# Substitutions in an antibody Fv against a Kutzneria ABM domain-containing protein

Target, an ABM domain-containing protein from Kutzneria: MILTIAEIRVRPGCDEAFVAAHRDGAGRILATPGCRSARLTRSVEDPDRFLVISEWDCPLPHEEHLSGWSAVVGEYLQAPAVVEHHTQVLHHRGEI

Starting Fv, with heavy and light chains each numbered sequentially: VH: QVQLVQSGAEVKKPGASVKVSCKASGYNVTSSAMHWVRQAPGQGLEWMGRITFKYGKTKYAPRLQDRVTMTRDTSTSTVYMELSSLRSEDTAVYYCASEKKDDEYWGQGTTVTVSS VL: DVVMTQSPLSLPVTLGQPASISCKSSQSVLDSSGISFLNWFQQRPGQSPRRLIYQASKRAPGVPDRFSGSGSGTDFTLKISRVEAEDVGVYYCLQVGPDYELFGQGTRLEIK

Computed backbone of the complex, before any changes:
């Protein structure tokens, strides 16, 4: 299982429009074969900085599935995404 | 009316520091970013860095990151750029530029002259 | 190091004729999203710069439609379909990367 972390910078003032458009973009990521989950987080320290965090069954064919995402969110992007792939080493859960 | 008004011209000696201000008015600065761009005489544009108003987050050009500091004062809608350890090659016009959505506004420029 | 190279450095153009300015990056600006983060700016004599184009091909607000941008990856072009007297100035491309931004060296457009 691969965890993909994509750092996204949006154009100043476009943070809420990006979030709204990403609702459709998340569906396009989830529809990609091998995708288990996708979440969007926003930096508390920099509201124009987001992470798309997704889980995958195998090493990614990463460029083709992003064209669908960029079709719906692309106008709001400031800079190229920075993408890293991680394997989970430890996962500790607290009680709710 | 949107305006970016910069502080006045400065003459400095090598090794000194300079602090240029840029005051924004006529729009809501909260979700905007302020860039600094300089232009040496007869030369092209050089991006120096940017700062966001809301939380003061900065990015700097690698060539300058050891010498440049950007800060903002949200109560006065003002951004400051400080360049330390000045050299003669830092002689330039320094511009601030605001970015918000599709809008971009520029200051009038501040001439900084570094001479011995 | 990324290098942004513009050509030509000087561009004399007859009034009313088209003009074309090239910008090349030593490394691709295309990320996995398929978007090129390349801007074009105009600086008229004695004035502050003005953004014309963002994301390689999108016109900034208030920019006349005679200005157009194209290209992707490493090679980009700014075109002016019919040069007017007010178009005299220096034109710069700007690459927007994840951590910093980088201008080309500029192209001086003059009416001959």
């Amino acid at each position: 299982m691969i965890l993909t972390i994509a750092e996204i910078r949006v154009r100043p003032g476009c943070d809420e429009a990006f979030v709204a458009a990403h609702r459709d973009g998340a569906g396009r990521i989830l529809a990609t074969p091998g995708c288990r989950s996708a979440r969007l987080t926003r930096s508390v320290e920099d509201p124009d900085r987001f992470l798309v965090i997704s889980e995958w069954d195998c090493p990614l064919p990463h460029e083709e599935h992003l064209s669908g995402w960029s079709a719906v969110v692309g106008e709001y992007l400031q800079a190229p995404a920075v993408v890293e792939h991680h394997t989970q080493v430890l996962h500790h859960r607290g009680e709710i | 009316q949107v305006q970016l008004v910069q502080s006045g011209a400065e003459v400095k000696k090598p090794g000194a520091s300079v602090k240029v201000s840029c005051k924004a008015s006529g729009y809501n600065v909260t979700s905007s970013a302020m860039h600094w761009v300089r232009q040496a005489p007869g030369q092209g544009l050089e991006w120096m860095g940017r700062i966001t108003f809301k939380y003061g987050k900065t990015k700097y050009a690698p060539r300058l990151q050891d010498r440049v500091t950007m800060t903002r004062d949200t109560s006065t809608s003002t951004v400051y750029m400080e360049l330390s350890s000045l050299r003669s090659e830092d002689t330039a016009v320094y511009y601030c530029a605001s970015e918000k959505k599709d809008d971009e506004y520029w200051g009038q420029g501040t001439t900084v002259t570094v001479s011995s | 190091d990324v290098v942004m190279t513009q050509s030509p450095l000087s561009l004399p153009v007859t009034l009313g004729q088209p003009a074309s300015i090239s910008c090349k990056s030593s490394q691709s600006v295309l990320d996995s999203s398929g978007i090129s983060f390349l801007n074009w700016f105009q600086q008229r004599p004695g004035q502050s710069p003005r953004r014309l184009i963002y994301q390689a091909s999108k016109r900034a607000p208030g920019v006349p439609d005679r200005f157009s941008g194209s290209g992707s990856g490493t090679d980009f072009t700014l075109k002016i379909s019919r040069v007017e007297a007010e178009d005299v100035g220096v034109y710069y491309c700007l690459q927007v990367g994840p951590d910093y931004e980088l201008f080309g060296q500029g192209t001086r457009l003059e009416i001959k």

All structures, and every judgment of whether binding rose, fell or held steady, came from computation rather than measurement.

## 1. Heavy S31D and light S32V

Computed binding was about unaltered for heavy S31D combined with light S32V. In CDR-H1, heavy D31 kept the serine's backbone-to-backbone hydrogen bond with target G13 and added packing there. In CDR-L1, light S32 had rested against target E63, whereas valine met the hydrophobic target residues L66 and V83. Heavy K57 also gained a hydrogen bond to the target E45 backbone. These contacts brought no clear net benefit, and the starting design remained the current lead.

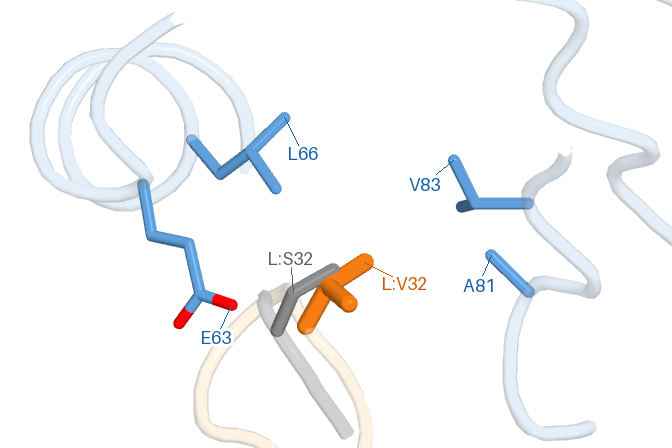
Light S32V near target E63, L66, A81 and V83, with the old side chain in gray, the new one in orange and target residues in blue. Dashes in these pictures mark polar contacts in a single prediction; the text goes by what most predictions agree on, which may be fewer bonds.

## 2. Light G97F

With light G97F, the target was predicted to be held more tightly. Like the glycine, this CDR-L3 phenylalanine only grazed target A79 and P80, but light V29 in CDR-L1 now packed against target P80. The benefit may therefore have been indirect, with a side chain in place of flexible glycine helping to settle the neighboring loops. This candidate became the current lead.

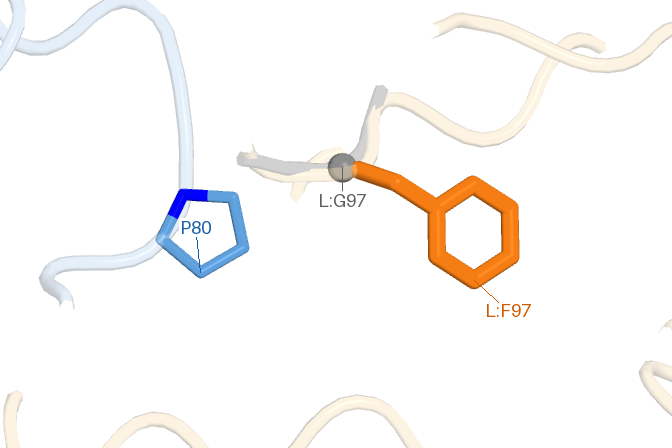
Light G97F beside target P80.

## 3. Heavy A33S

Making heavy A33S left modelled binding about where it was. Both alanine and serine at this CDR-H1 position lay against target P12, suggesting that a small side chain sufficed with or without a hydroxyl. Elsewhere, heavy Y55 gained contact with target E45, while light V29 lost contact with target P80. The substitution was not retained.

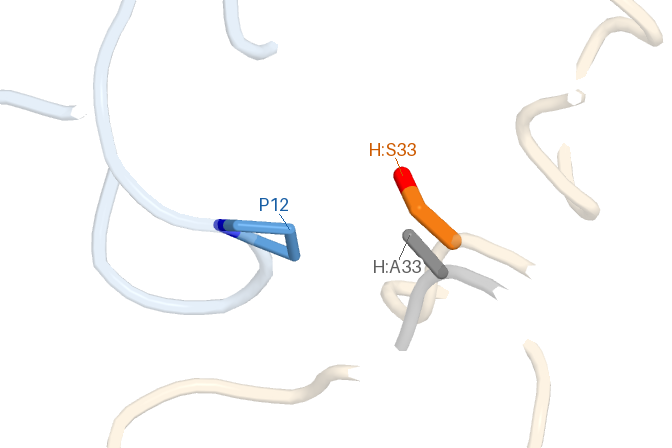
Heavy A33S beside target P12.

## 4. Light S32D

According to the prediction, the light S32D variant bound much like the current lead. The serine had only brushed target L66. Aspartate packed against target L66 and E63, but also placed its negative charge near that of the glutamate. Added contact and repulsion may have offset each other, or the position may simply have mattered little. Serine was kept.

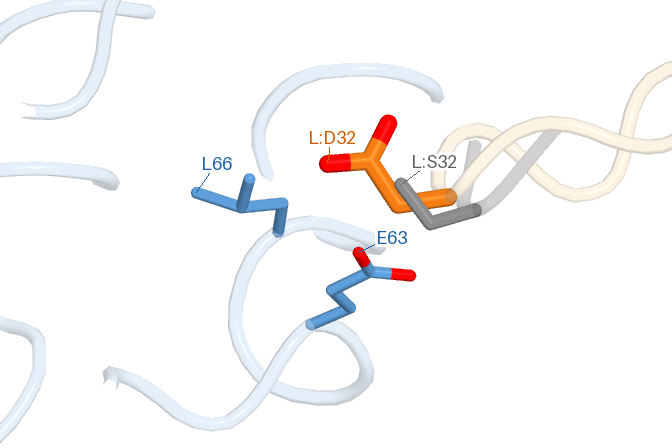
Light S32D near target E63 and L66.

## 5. Light V96Y

The predicted effect of light V96Y on binding was strongly negative. Valine in CDR-L3 had fitted against target A79, whereas tyrosine contacted target Q78 instead. Light R51, in the framework, was no longer close to the like charge of target R11, but any relief did not compensate. The aromatic ring was probably too large for a space suited to a compact hydrophobic group. The current lead stood.

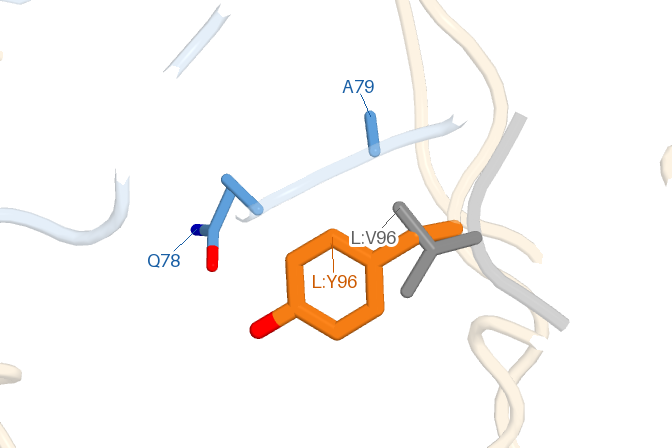
Light V96Y near target Q78 and A79.

## 6. Heavy E99I and light S32D

Far weaker binding was computed for heavy E99I together with light S32D, and the complex could not be modelled reliably. In the current lead, heavy E99 in CDR-H3 lay against target P12 and hydrogen-bonded to target Q78, while light S32 skimmed target L66. Because light S32D alone had been neutral, heavy E99I was the likely cause: an isoleucine side chain cannot form that hydrogen bond. Neither substitution was adopted.

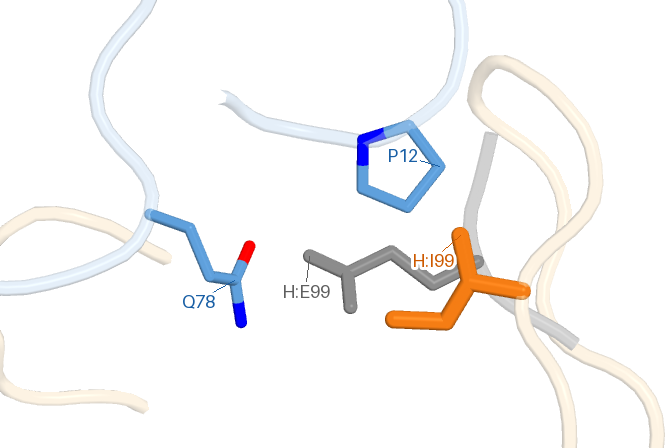
Heavy E99I with target P12 and Q78.

## 7. Heavy K57S and heavy E99S

With heavy K57S and heavy E99S, the target was expected to be held far more weakly. Heavy K57 in CDR-H2 had lain against acidic target E45 and D46, but its replacement made no lasting contact. Heavy S99 still touched target P12 but lacked the hydrogen bond to target Q78.

The surrounding contacts also shifted. Heavy R50 formed a salt bridge with target D46, heavy T52 met the same residue, and heavy Y55 exchanged target P47 for V44. Heavy S31 and A33 lost their hold on target G13 and P12, respectively. The loss could not be assigned to either substitution alone, and both were discarded.

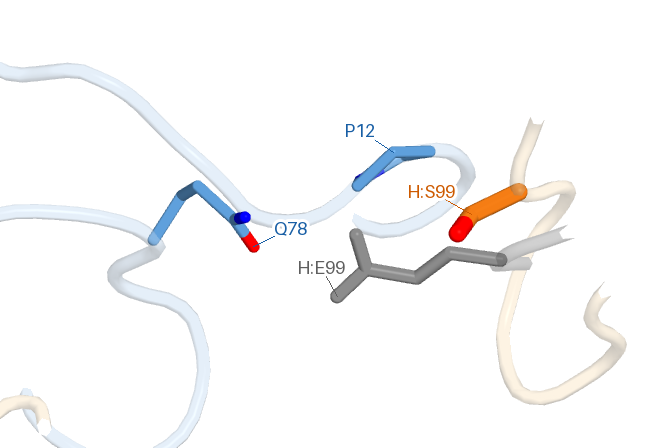
Heavy E99S with target P12 and Q78.

## 8. Light F37I

Introducing light F37I lowered predicted binding sharply. The CDR-L1 phenylalanine had spread across the target loop of L77, Q78, A79 and P80, and with isoleucine no dependable binding arrangement emerged. Hydrophobicity alone appeared insufficient, probably because a branched side chain could not cover this loop as a broad, flat ring did. Phenylalanine was kept.

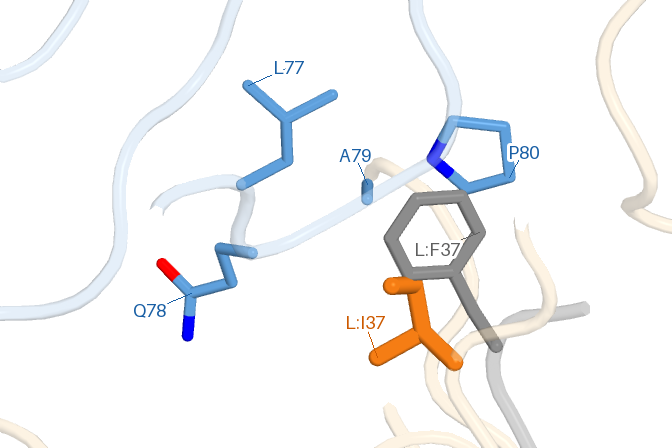
Light F37I with target L77, Q78, A79 and P80.

## 9. Heavy S31G

The heavy S31G variant was modelled to bind about as well as the current lead. Glycine preserved the hydrogen bond to target G13. That bond joined backbone to backbone, which probably explained why the serine side chain was dispensable. The current lead was unchanged.

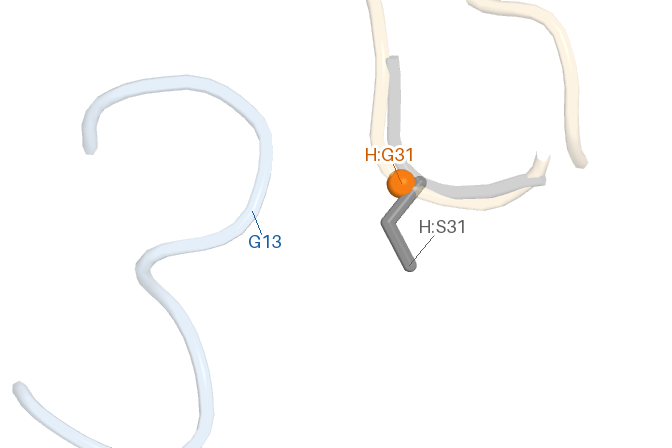
Heavy S31G beside target G13.

## 10. Heavy K101Y

Heavy K101Y had a negative effect on computed binding. The CDR-H3 lysine had formed backbone hydrogen bonds with target R11 and P12 and packed against target G13 and C14. Tyrosine kept those bonds and the C14 contact but lost G13. It added packing with target R11, E75 and Y76 and a hydrogen bond to E75, while light S32 came against target E63. The broader contact did not explain the decline, although losing the lysine's charge or its fit at target G13 may have contributed. Lysine was retained.

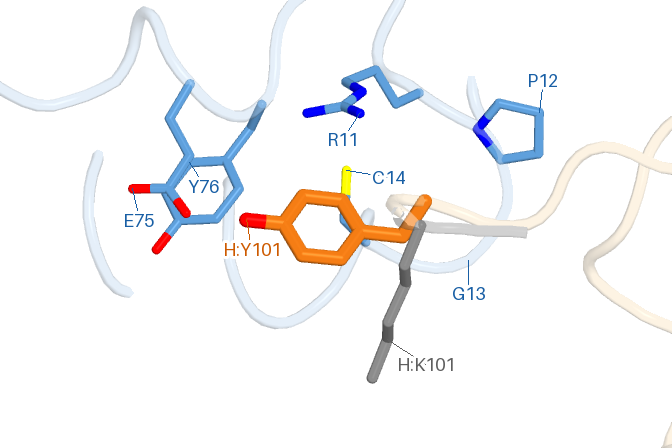
Heavy K101Y among target R11, P12, G13, C14, E75 and Y76.

## 11. Light F37V

For light F37V, the computation gave far weaker binding. As with isoleucine, the Fv could not be placed on the target with confidence. Valine offers still less surface to cover target L77 through P80, reinforcing the inference that this position needed the size or shape of the aromatic ring. The candidate was set aside.

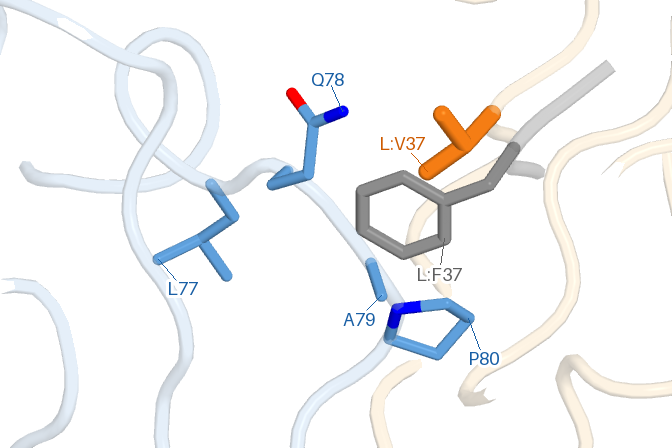
Light F37V with target L77, Q78, A79 and P80.

## 12. Heavy E99R

Heavy E99R was predicted to loosen the hold on the target greatly, and it yielded no trustworthy model of the complex. Arginine reversed the charge and replaced the group that had hydrogen-bonded to target Q78 with a longer hydrogen-bond donor. Together with the isoleucine and serine candidates, this suggested that the site between target P12 and Q78 favored an acceptor with glutamate's reach. The current lead stood.

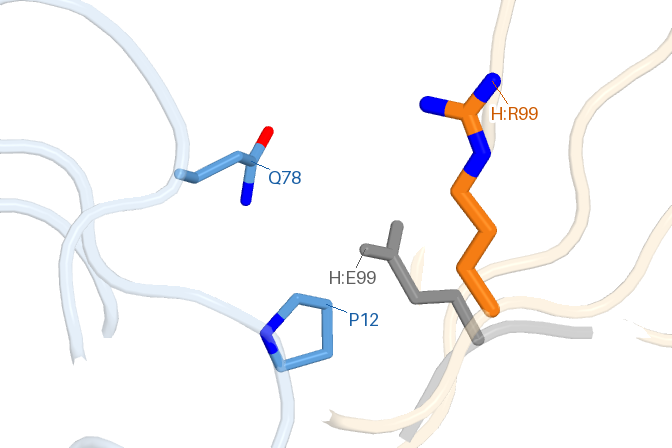
Heavy E99R with target P12 and Q78.

## 13. Heavy K100I

On making heavy K100I, modelled binding fell steeply. The CDR-H3 lysine had only grazed target P12, and isoleucine made no persistent contact. However, heavy S31 lost its hydrogen bond to target G13, heavy A33 left target P12, and heavy Y55 lost target P47 while gaining E45. The lysine may thus have supported the arrangement of the heavy-chain loops despite its slight direct contact. It was kept.

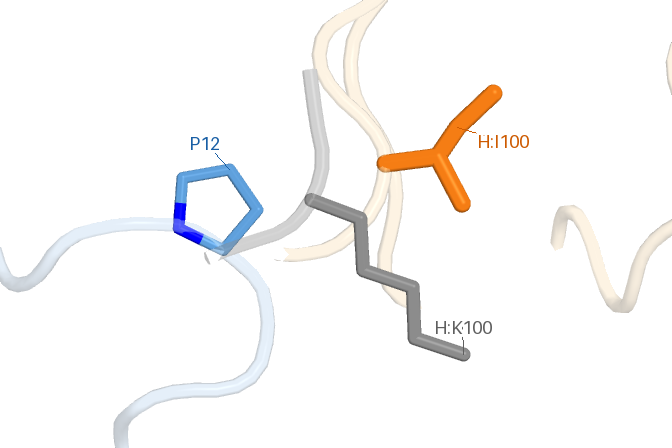
Heavy K100I near target P12.

## 14. Light P98G

According to the prediction, the light P98G variant bound less well than the current lead. The CDR-L3 proline had nestled against target P80 and V82. Glycine gave up this packing and formed a backbone hydrogen bond with target R9. That bond apparently could not make up for the lost nonpolar contact and, perhaps, a more flexible loop. Proline was retained.

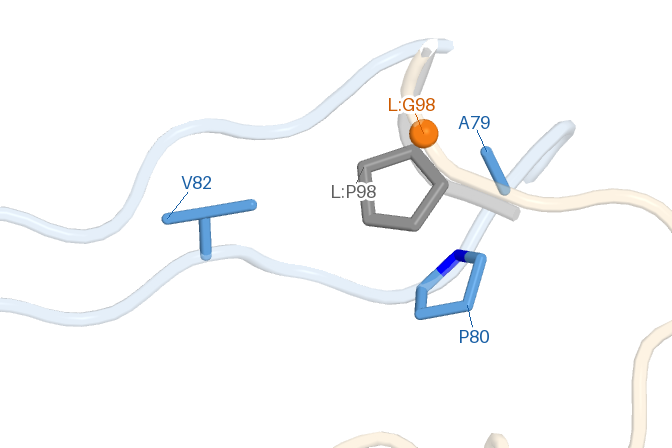
Light P98G near target A79, P80 and V82.

## 15. Heavy T52K

The computed effect of heavy T52K on binding was positive. Threonine at this CDR-H2 position had made no consistent contact with the target. Lysine formed salt bridges with target D46 and D48 and also packed against D48. Its length and positive charge probably allowed it to engage an acidic loop largely beyond the threonine's reach. This candidate, which also carried light G97F, became the current lead.

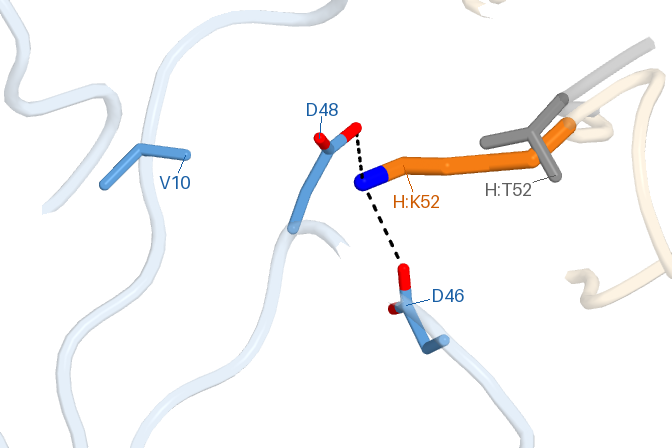
Heavy T52K near target V10, D46 and D48.

## 16. Heavy S31D

Computed binding was essentially unaltered for heavy S31D on its own. Aspartate maintained the backbone hydrogen bond with target G13, as serine and glycine had done. This supported the view that the position contributed through its main chain. The substitution was not carried forward.

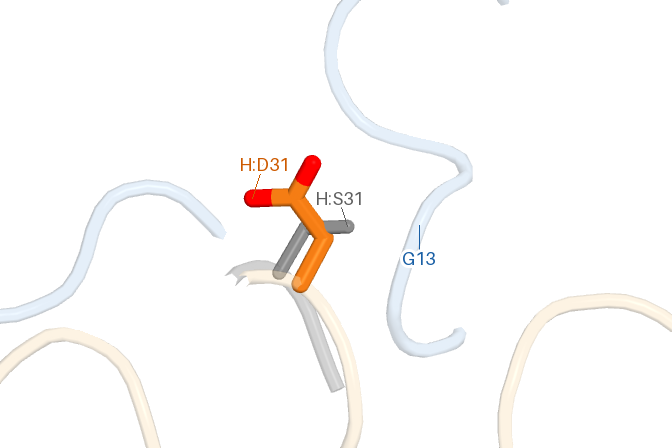
Heavy S31D beside target G13.

## 17. Heavy M34F and light S32V

With heavy M34F and light S32V adopted together, the target was predicted to be held more tightly. Neither methionine nor phenylalanine at heavy 34, in CDR-H1, made sustained contact with the target. Light S32 had only skimmed target E63 and L66, whereas valine packed against L66, a suitably hydrophobic helix residue. Light D31 gained packing with target A81, and heavy K52 lost its packing with target D48 but kept its salt bridges.

Heavy M34F might have acted by adjusting the Fv internally. However, neither substitution was tested alone, and light S32V had been part of a neutral pair in candidate 1, so the gain could be credited only to the combination. Both entered the current lead.

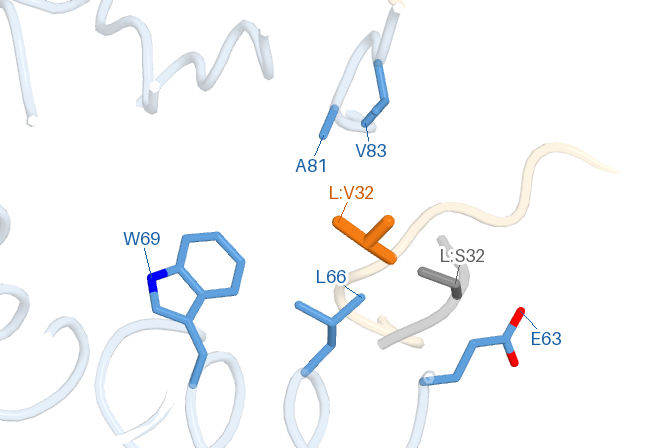
Light S32V near target E63, L66, W69, A81 and V83.

## 18. Light F97M

Making light F97M left predicted binding about level. Methionine, like phenylalanine, had only marginal contact with target A79 and P80. The earlier gain over glycine therefore seemed not to require an aromatic ring, since another sizeable hydrophobic residue served comparably. Phenylalanine stayed in place.

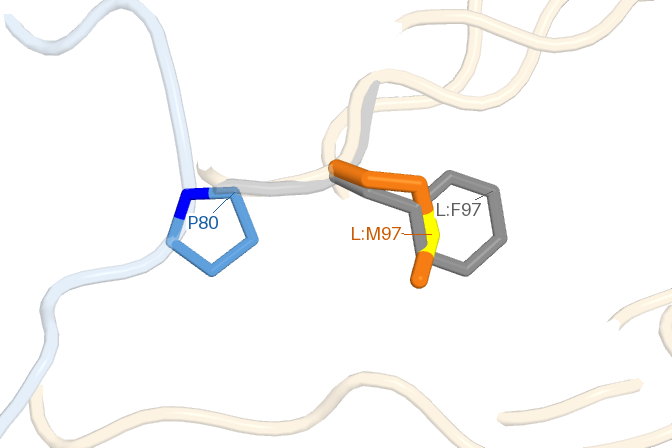
Light F97M beside target P80.

## Final design and what the predictions favored

The best design overall was candidate 17, carrying heavy M34F, heavy T52K, light S32V and light G97F. It was predicted to bind far better than the starting Fv, and its interface was modelled with confidence.

Final Fv: VH: QVQLVQSGAEVKKPGASVKVSCKASGYNVTSSAFHWVRQAPGQGLEWMGRIKFKYGKTKYAPRLQDRVTMTRDTSTSTVYMELSSLRSEDTAVYYCASEKKDDEYWGQGTTVTVSS VL: DVVMTQSPLSLPVTLGQPASISCKSSQSVLDVSGISFLNWFQQRPGQSPRRLIYQASKRAPGVPDRFSGSGSGTDFTLKISRVEAEDVGVYYCLQVFPDYELFGQGTRLEIK

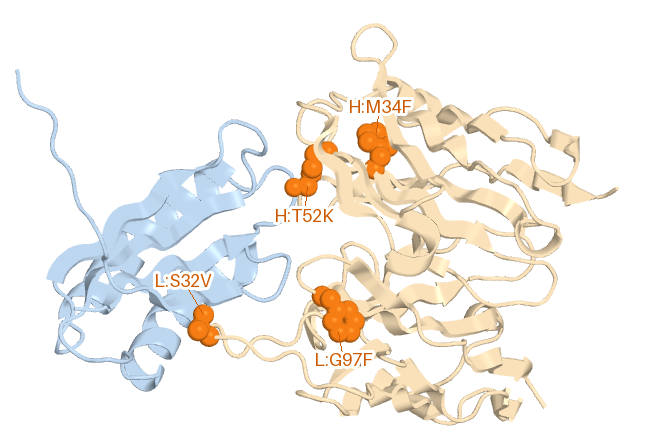
The whole final complex, with the target in pale blue, the binder in pale orange and side chains that differ from the start as orange spheres.

The predictions favored close, largely nonpolar coverage of the target loop from L77 to P80. This came from an aromatic ring at light 37, a compact valine at light 96 and a proline at light 98, which also met target V82. At light 97, a sizeable hydrophobic residue was preferred to glycine.

Around target R11, P12 and G13, they favored keeping CDR-H3 intact, with glutamate at heavy 99 to hydrogen-bond to target Q78 and lysines at heavy 100 and 101. Heavy D102, which was never varied, formed a salt bridge with target R11. The acidic target residues D46 and D48 were best served by a long, positive side chain at heavy 52. Valine at light 32, against target L66, was favored when paired with phenylalanine at heavy 34, while heavy 31 and 33 tolerated the small residues tried.

The predictions argued against smaller aliphatic residues at light 37, bulky tyrosine at light 96 or heavy 101, glycine at light 98, replacement of heavy E99, and isoleucine at heavy 100.